Engineer: The target is an SCP2 domain-containing protein from Alphaproteobacteria: MEALAEKIKTKVAETGFDNSVKLNCGSDGVITINGSSVSTQDGPADCTISLSKDDLESMIAGELSPTAAFMQGKLKVEGDMSVAMQLSQIL

The starting binder is this nanobody: EVQLVESGGGLVQPGGSLTLSCAASGFTISNLIMAWYRQAPGKKRELVAGINSARDIYYMDSVKGRFTISRDNAKNSVYLQMNSLRAEDTAVYYCATLIPSPSSPRRRTYEYLWGQGTLVTVSS

The predicted pose of the binder on its target:
């Protein structure tokens, strides 16, 4: 999870992000994004996206389209979907 | 009431073209992912193409280069341009999206909304 958090931090730093989102990979851990801050500590967020660690890795690598992941049911969104859409444009 | 209505299906020869349309009513598509699925007889429904609110576009491998998804937010519609059609493209095509669940007034969860489908038959 720490290596994934560093990759996400780089992408967020390049484009900026205005909201908070939590990427919940279950037993593999979480990544919390709050503005330009990215950590592996659990916390509150405007939107929680639940997915497998493998799918998160694939999206960051450019191997899995975020649009396809949403429509194939690989991502479960709780909270504000517009925040999830905004994040998907960064990844 | 919310609904998606597909149109533009029909019979076409191999190598031919069709344009499918999907009109949304009862809600606005501007901030939603819109997608086309298809289901051939005896097969599972499969995701053909998707487009998010910005410009991230997905195509299944077998349609890349032949199909083009687009959206027109002013007309509240999404389109699928299908070129170089093959017999294997014969299916009922469905428009779909994810909308906030009616049982989740604070938009905590999301559910699929499907159209009724439009039949595309590719036959010589």
């Amino acid at each position: 999870m720490e290596a994934l958090a560093e990759k996400i931090k780089t992408k967020v730093a390049e484009t900026g992000f205005d909201n908070s989102v939590k990427l919940n990979c279950g037993s593999d851990g979480v990544i919390t994004i709050n503005g330009s801050s990215v950590s592996t500590q659990d916390g509150p967020a405007d939107c929680t996206i639940s997915l497998s660690k493998d799918d998160l890795e694939s999206m960051i690598a450019g191997e899995l389209s975020p649009t396809a992941a949403f429509m194939q049911g690989k991502l479960k969104v709780e909270g504000d979907m517009s925040v999830a859409m905004q994040l998907s444009q960064i990844l | 009431e919310v609904q998606l209505v597909e149109s533009g299906g029909g019979l076409v020869q191999p190598g031919g073209s069709l344009t499918l349309s999907c009109a949304a009513s009862g809600f606005t598509i501007s901030n939603l992912i819109m997608a086309w699925y298809r289901q051939a007889p005896g097969k599972k429904r499969e995701l053909v193409a998707g487009i998010n609110s910005a410009r991230d576009i997905y195509y299944m491998d077998s349609v890349k280069g032949r199909f083009t998804i687009s959206r027109d937010n002013a007309k509240n519609s999404v389109y699928l341009q299908m070129n170089s059609l093959r017999a294997e493209d014969t299916a009922v095509y469905y428009c779909a999206t994810l909308i906030p669940s009616p049982s989740s007034p604070r938009r905590r969860t999301y559910e699929y909304l499907w159209g009724q489908g439009t039949l595309v038959t590719v036959s010589s």

Where do they meet?

Analyst: The structures and binding effects here are all computed, and none is measured. With each chain numbered sequentially, not by an antibody scheme, the site centers on the target's helical M71, surrounded by the binder's I33, A35, Y37, L47, L98 and Y112. CDR2 lies against the target's S65, T67, A68 and Q89, while CDR3 reaches its V77, G79 and M81.

Engineer: What does Y58W do in the binder's CDR2?

Analyst: Y58 rests against the target's S65 and A68. The change is computed to be strongly unfavorable. The mutant has no reliably predicted placement, so I can only infer that tryptophan is too bulky here.

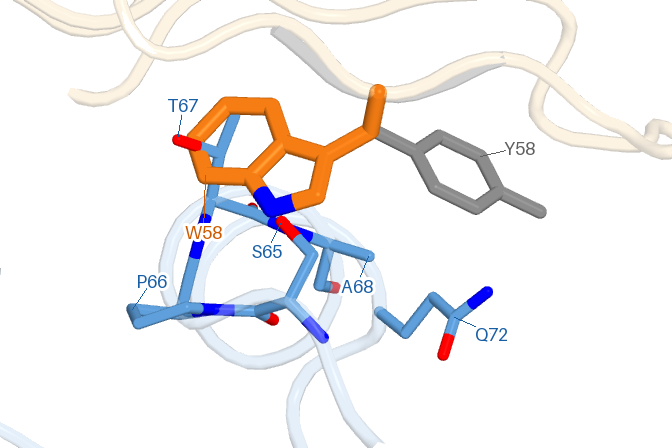
Y58W is overlaid on the earlier pose near target S65, T67 and A68, with the old side chain gray, the new one orange and target residues blue. These views use one predicted model apiece and draw its polar contacts as dashes; the text goes by what most predictions agree on, which may be fewer bonds.

Engineer: And Y112N, in CDR3?

Analyst: Y112 lies against the target's M71 and hydrogen bonds to its backbone. Replacing it is computed to be about neutral, so the starting design stays. Asparagine hardly reaches M71, but the binder's L98 gains contact with the target's F70, which may offset the loss.

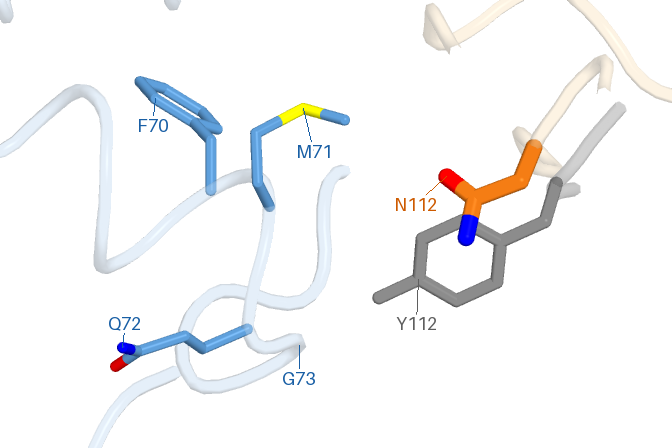
Y112N is shown beside target F70, M71 and Q72.

Engineer: How does Y58D fare?

Analyst: It removes the ring that covers the target's S65 and A68, and is computed to be unfavorable. The mutant's position on the target is uncertain. A short, charged side chain is probably a poor substitute for that broad packing surface.

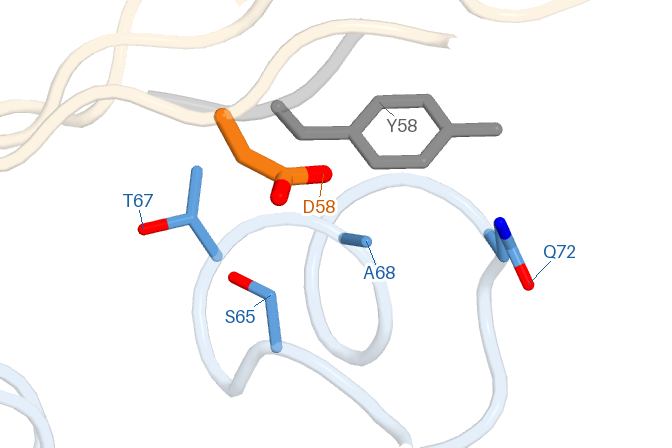
Y58D appears with target S65, T67 and A68.

Engineer: Suppose Y58L and Y112F come together.

Analyst: Y58 contacts the target's S65 and A68, and Y112 its M71. The pair is computed to be highly unfavorable, and no dependable pose emerges. The other substitutions at 58 make Y58L a suspect, but this mutant cannot separate the two changes.

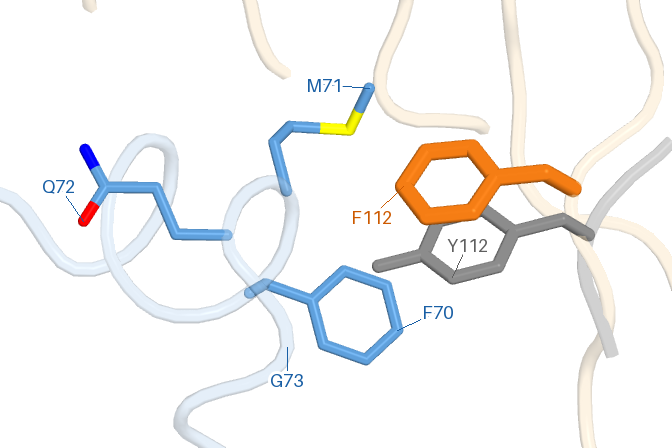
Y112F is drawn near target F70, M71 and Q72.

Engineer: What about Y112L alone?

Analyst: It also replaces the tyrosine that touches the target's M71 and bonds to its backbone. This change is computed to be favorable, giving a new best design so far. Leucine only grazes M71, while the binder's L98 picks up the target's F70. Asparagine produces the same pattern, so contacts do not explain the difference. Perhaps a nonpolar side chain better suits the edge of this greasy patch.

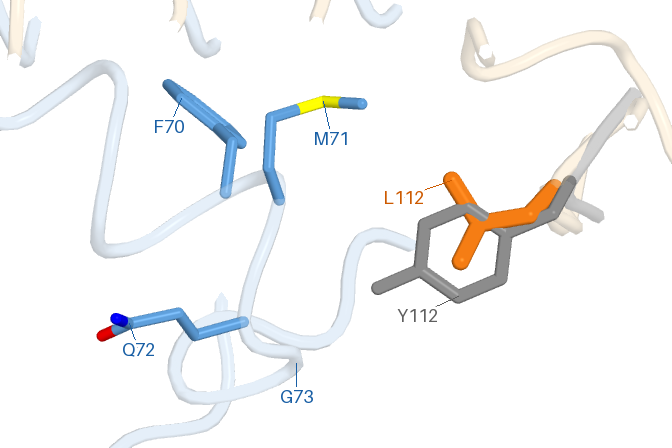
Y112L is shown with target F70, M71 and Q72.

Engineer: With L112 in place, what does I51W do?

Analyst: I51, in CDR2, has only glancing contact with the target's T67. The mutant is computed to be unfavorable. Tryptophan engages T67 no further. Elsewhere, binder D56 meets target P66 and binder L98 meets target M81, but binder R107 comes near target K76. Repulsion between those positive charges, or the strain of housing a large ring, may outweigh the added packing.

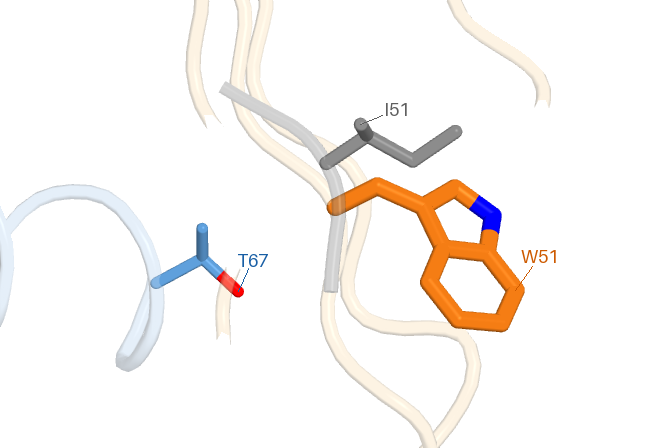
I51W appears beside target T67.

Engineer: And R108Q, in CDR3?

Analyst: R108 makes a backbone-to-backbone hydrogen bond with the target's G79. Glutamine is computed to be favorable and joins L112 in the best design so far. It keeps that bond and also settles against G79, while the binder's R107 gains contact with the target's E78. A shorter, neutral side chain may let the loop lie closer.

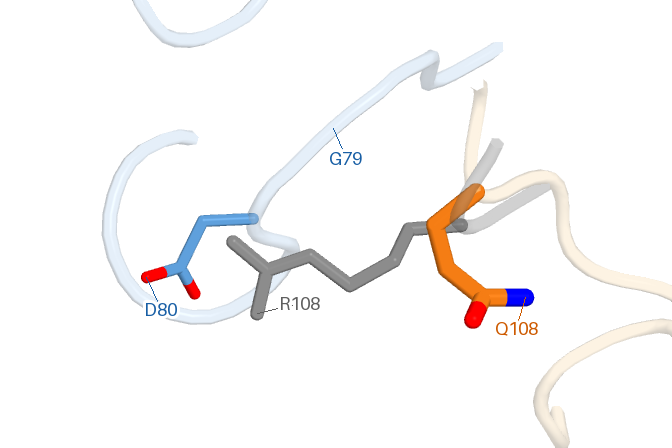
R108Q is drawn with target G79 and D80.

Engineer: What happens with N31P and N52D together?

Analyst: N31, in CDR1, just brushes the target's M85, and N52, in CDR2, does the same to its T67 and Q89. The combination is computed to be favorable, and both changes carry forward. P31 remains marginal to the interface, whereas D52 hydrogen bonds to Q89. A carboxylate is a good acceptor for a glutamine amide, so that bond is a plausible contributor, though proline could also help by stiffening its loop. Neither effect is isolated.

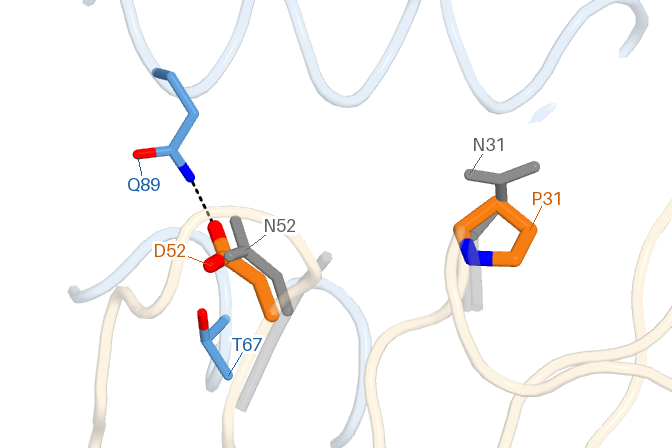
N52D and N31P are shown with target T67 and Q89.

Engineer: What does R106P do?

Analyst: R106, in CDR3, has no lasting contact with the target. The change is computed to make little difference and is not kept. Proline makes no stable contact either, which probably explains the indifference.

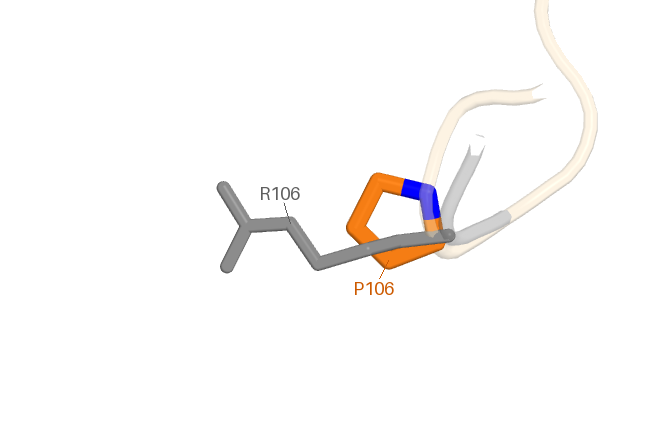
R106P is shown with no target residue near enough to draw.

Engineer: How about P31E with R107L?

Analyst: P31 skims the target's M85. R107 by now hydrogen bonds to the target's T48 and the backbone of its D46, and lies against its E78. Together the changes are computed to be unfavorable. E31 still scarcely meets M85. L107 trades arginine's contacts for a backbone bond to target G79, which binder Q108 also leans on. Losing arginine's long polar reach may be the cost, although removing the proline could matter too.

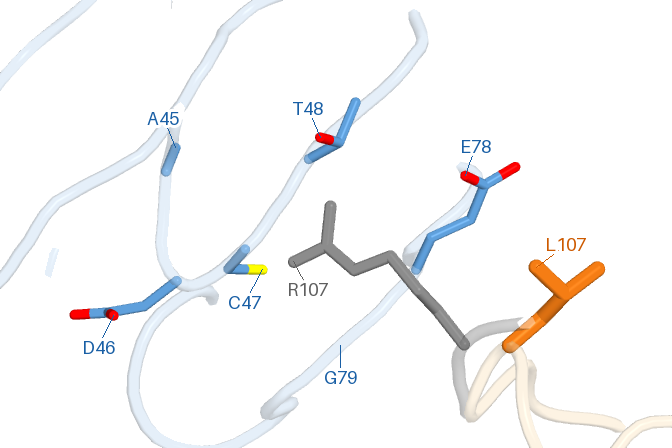
R107L appears among target D46, T48, E78 and G79.

Engineer: And D52F?

Analyst: D52 holds the hydrogen bond to the target's Q89. Against the best design so far, phenylalanine is computed to be very unfavorable. The ring contacts target M85 and Q89, and elsewhere binder I33 meets target T67, binder D56 bonds to Q89, and binder Q108 touches target G79. These additions apparently cannot replace a small polar partner for Q89 at position 52.

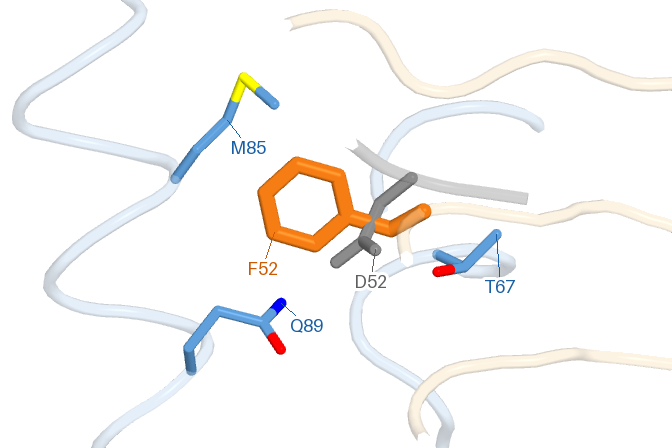
D52F is drawn near target T67, M85 and Q89.

Engineer: What comes of A35V plus Y110W?

Analyst: A35, in CDR1, touches the target's M71. Y110, in CDR3, lies on the target's V77 and M81 and hydrogen bonds to the backbone of its G79 and M81. This mutant is computed to be unfavorable by a wide margin, and it cannot be placed with confidence. Both changes add bulk, and tryptophan lacks the tyrosine hydroxyl, so either could spoil a close fit.

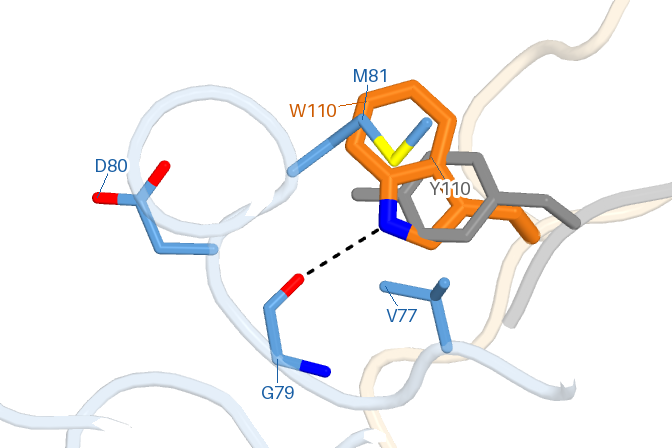
Y110W is shown beside target V77, G79 and M81.

Engineer: And T97L with L98F, both in CDR3?

Analyst: T97 hardly contacts the target's M71, while L98 sits against both its F70 and M71. The computed effect is strongly unfavorable. With no trustworthy pose, crowding around M71 is only a guess, and neither change can be singled out.

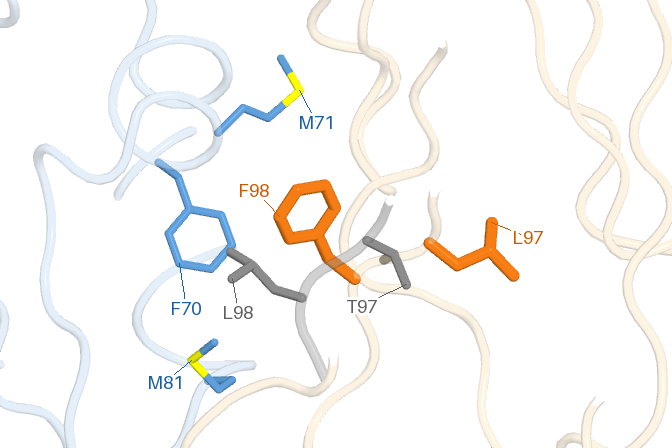
L98F and T97L appear with target F70, M71 and M81.

Engineer: How does D52L do alongside Y110H?

Analyst: D52 bonds to the target's Q89, and Y110 grips its V77, G79 and M81. Changing both is computed to be very unfavorable. L52 rests on target M85 and Q89 without the hydrogen bond. H110 retains only the packing with M81, and binder R107 loses its packing with target E78. Lost hydrogen bonds in both regions probably contribute, in unknown shares.

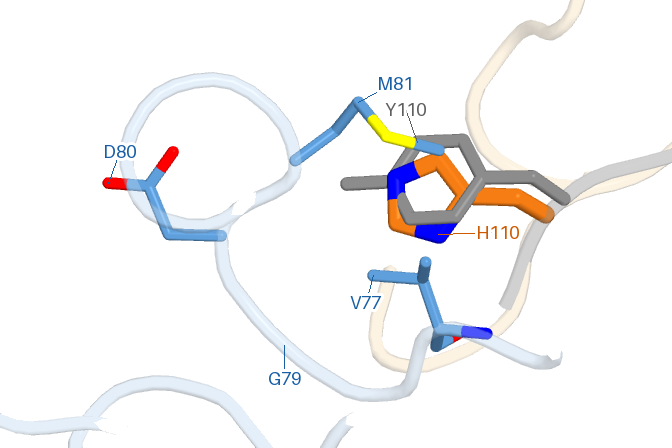
Y110H is drawn with target V77, G79 and M81.

Engineer: What about L98D?

Analyst: L98 covers the target's F70 and M71. Aspartate there is computed to be highly unfavorable. No convincing arrangement of the complex is predicted. Burying a charge against those nonpolar side chains would likely strip away its water and offer nothing in return.

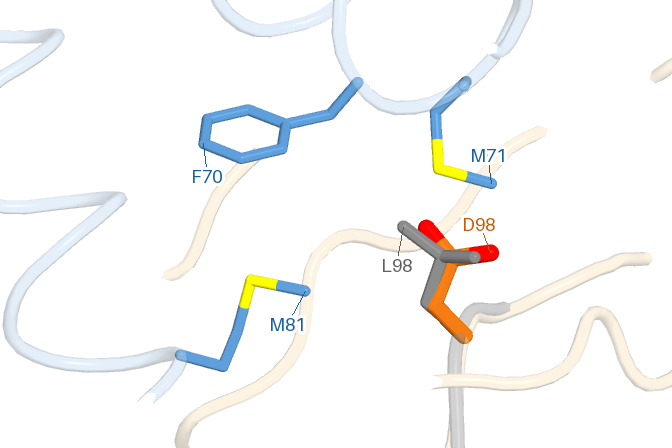
L98D is overlaid on the earlier pose beside target F70, M71 and M81.

Engineer: And D52I?

Analyst: This replaces the aspartate bonded to the target's Q89, and the result is computed to be strongly unfavorable. Isoleucine contacts the target's P66, T67 and F70 instead. As with phenylalanine, and leucine in its double mutant, nonpolar packing seems a poor exchange for that hydrogen bond.

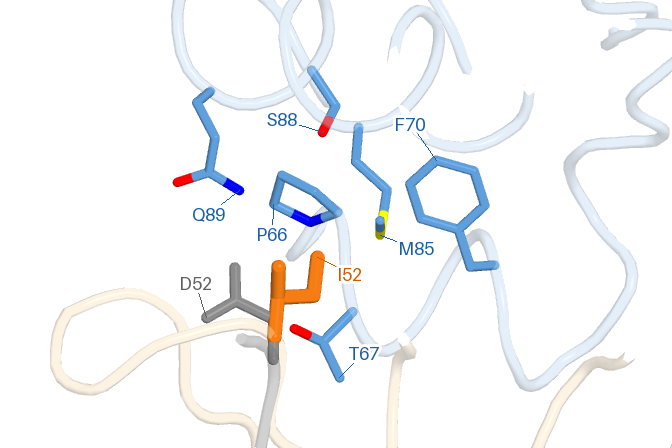
D52I appears near target P66, T67, F70 and Q89.

Engineer: What do I51L and L112M do together?

Analyst: I51 only grazes the target's T67, as L112 does its M71. The pair is computed to be unfavorable. L51 stays at the fringe of T67, M112 makes fuller contact with M71, and binder Q108 rests against target G79. These contacts do not account for the result.

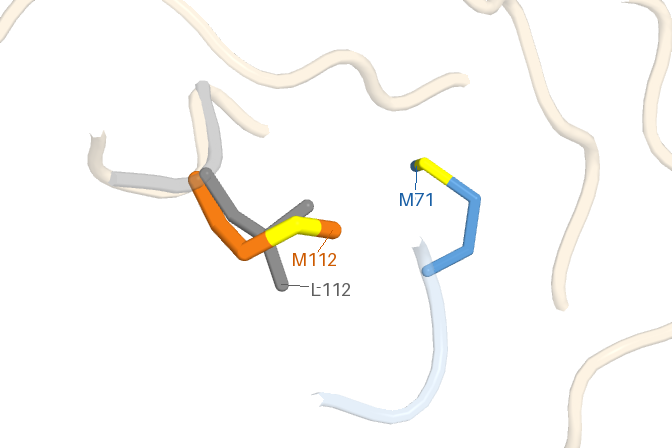
L112M is shown beside target M71.

Engineer: Which design is best overall?

Analyst: The one carrying N31P, N52D, R108Q and Y112L. It is computed to be far more favorable than the start, with moderate confidence in its predicted interface. Its sequence is: EVQLVESGGGLVQPGGSLTLSCAASGFTISPLIMAWYRQAPGKKRELVAGIDSARDIYYMDSVKGRFTISRDNAKNSVYLQMNSLRAEDTAVYYCATLIPSPSSPRRQTYELLWGQGTLVTVSS

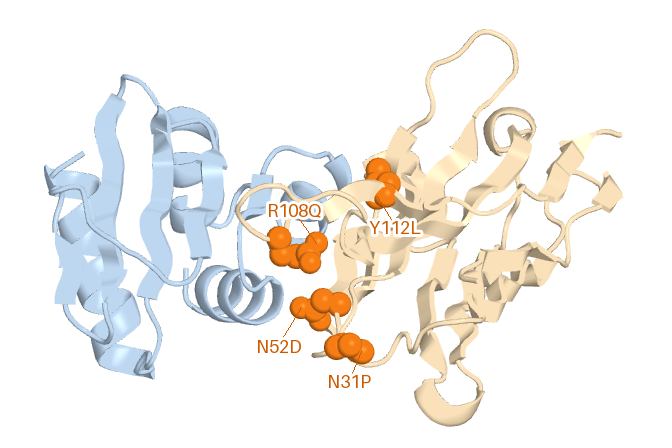
The whole complex shows the target in pale blue and the binder in pale orange, with side chains that differ from the start as orange spheres.

Engineer: So what does this target want from a binder?

Analyst: The predictions favor a snug, largely nonpolar enclosure for the target's F70 and M71, built from the binder's I33, A35, L47 and L98, with Y37 bonding to the M71 backbone. At its edge, binder position 112 does best with leucine.

Around that core they favor particular side chains on the binder: tyrosine at 58 to cover target S65, T67 and A68, aspartate at 52 to bond with target Q89, and D56 bonding to target T67. In CDR3, the favored design has R107 reaching target D46, T48 and E78, neutral Q108 along target G79, and Y110 combining packing with backbone hydrogen bonds around target M81.

They argue against a negative charge at binder position 98, greasy residues at 52, replacing Y58, and tryptophan at 51. Added bulk at 35, 97, 98 or 110 is also suspect, though only from paired changes. Extra contacts alone do not improve predicted binding, especially when they displace a well-matched hydrogen bond.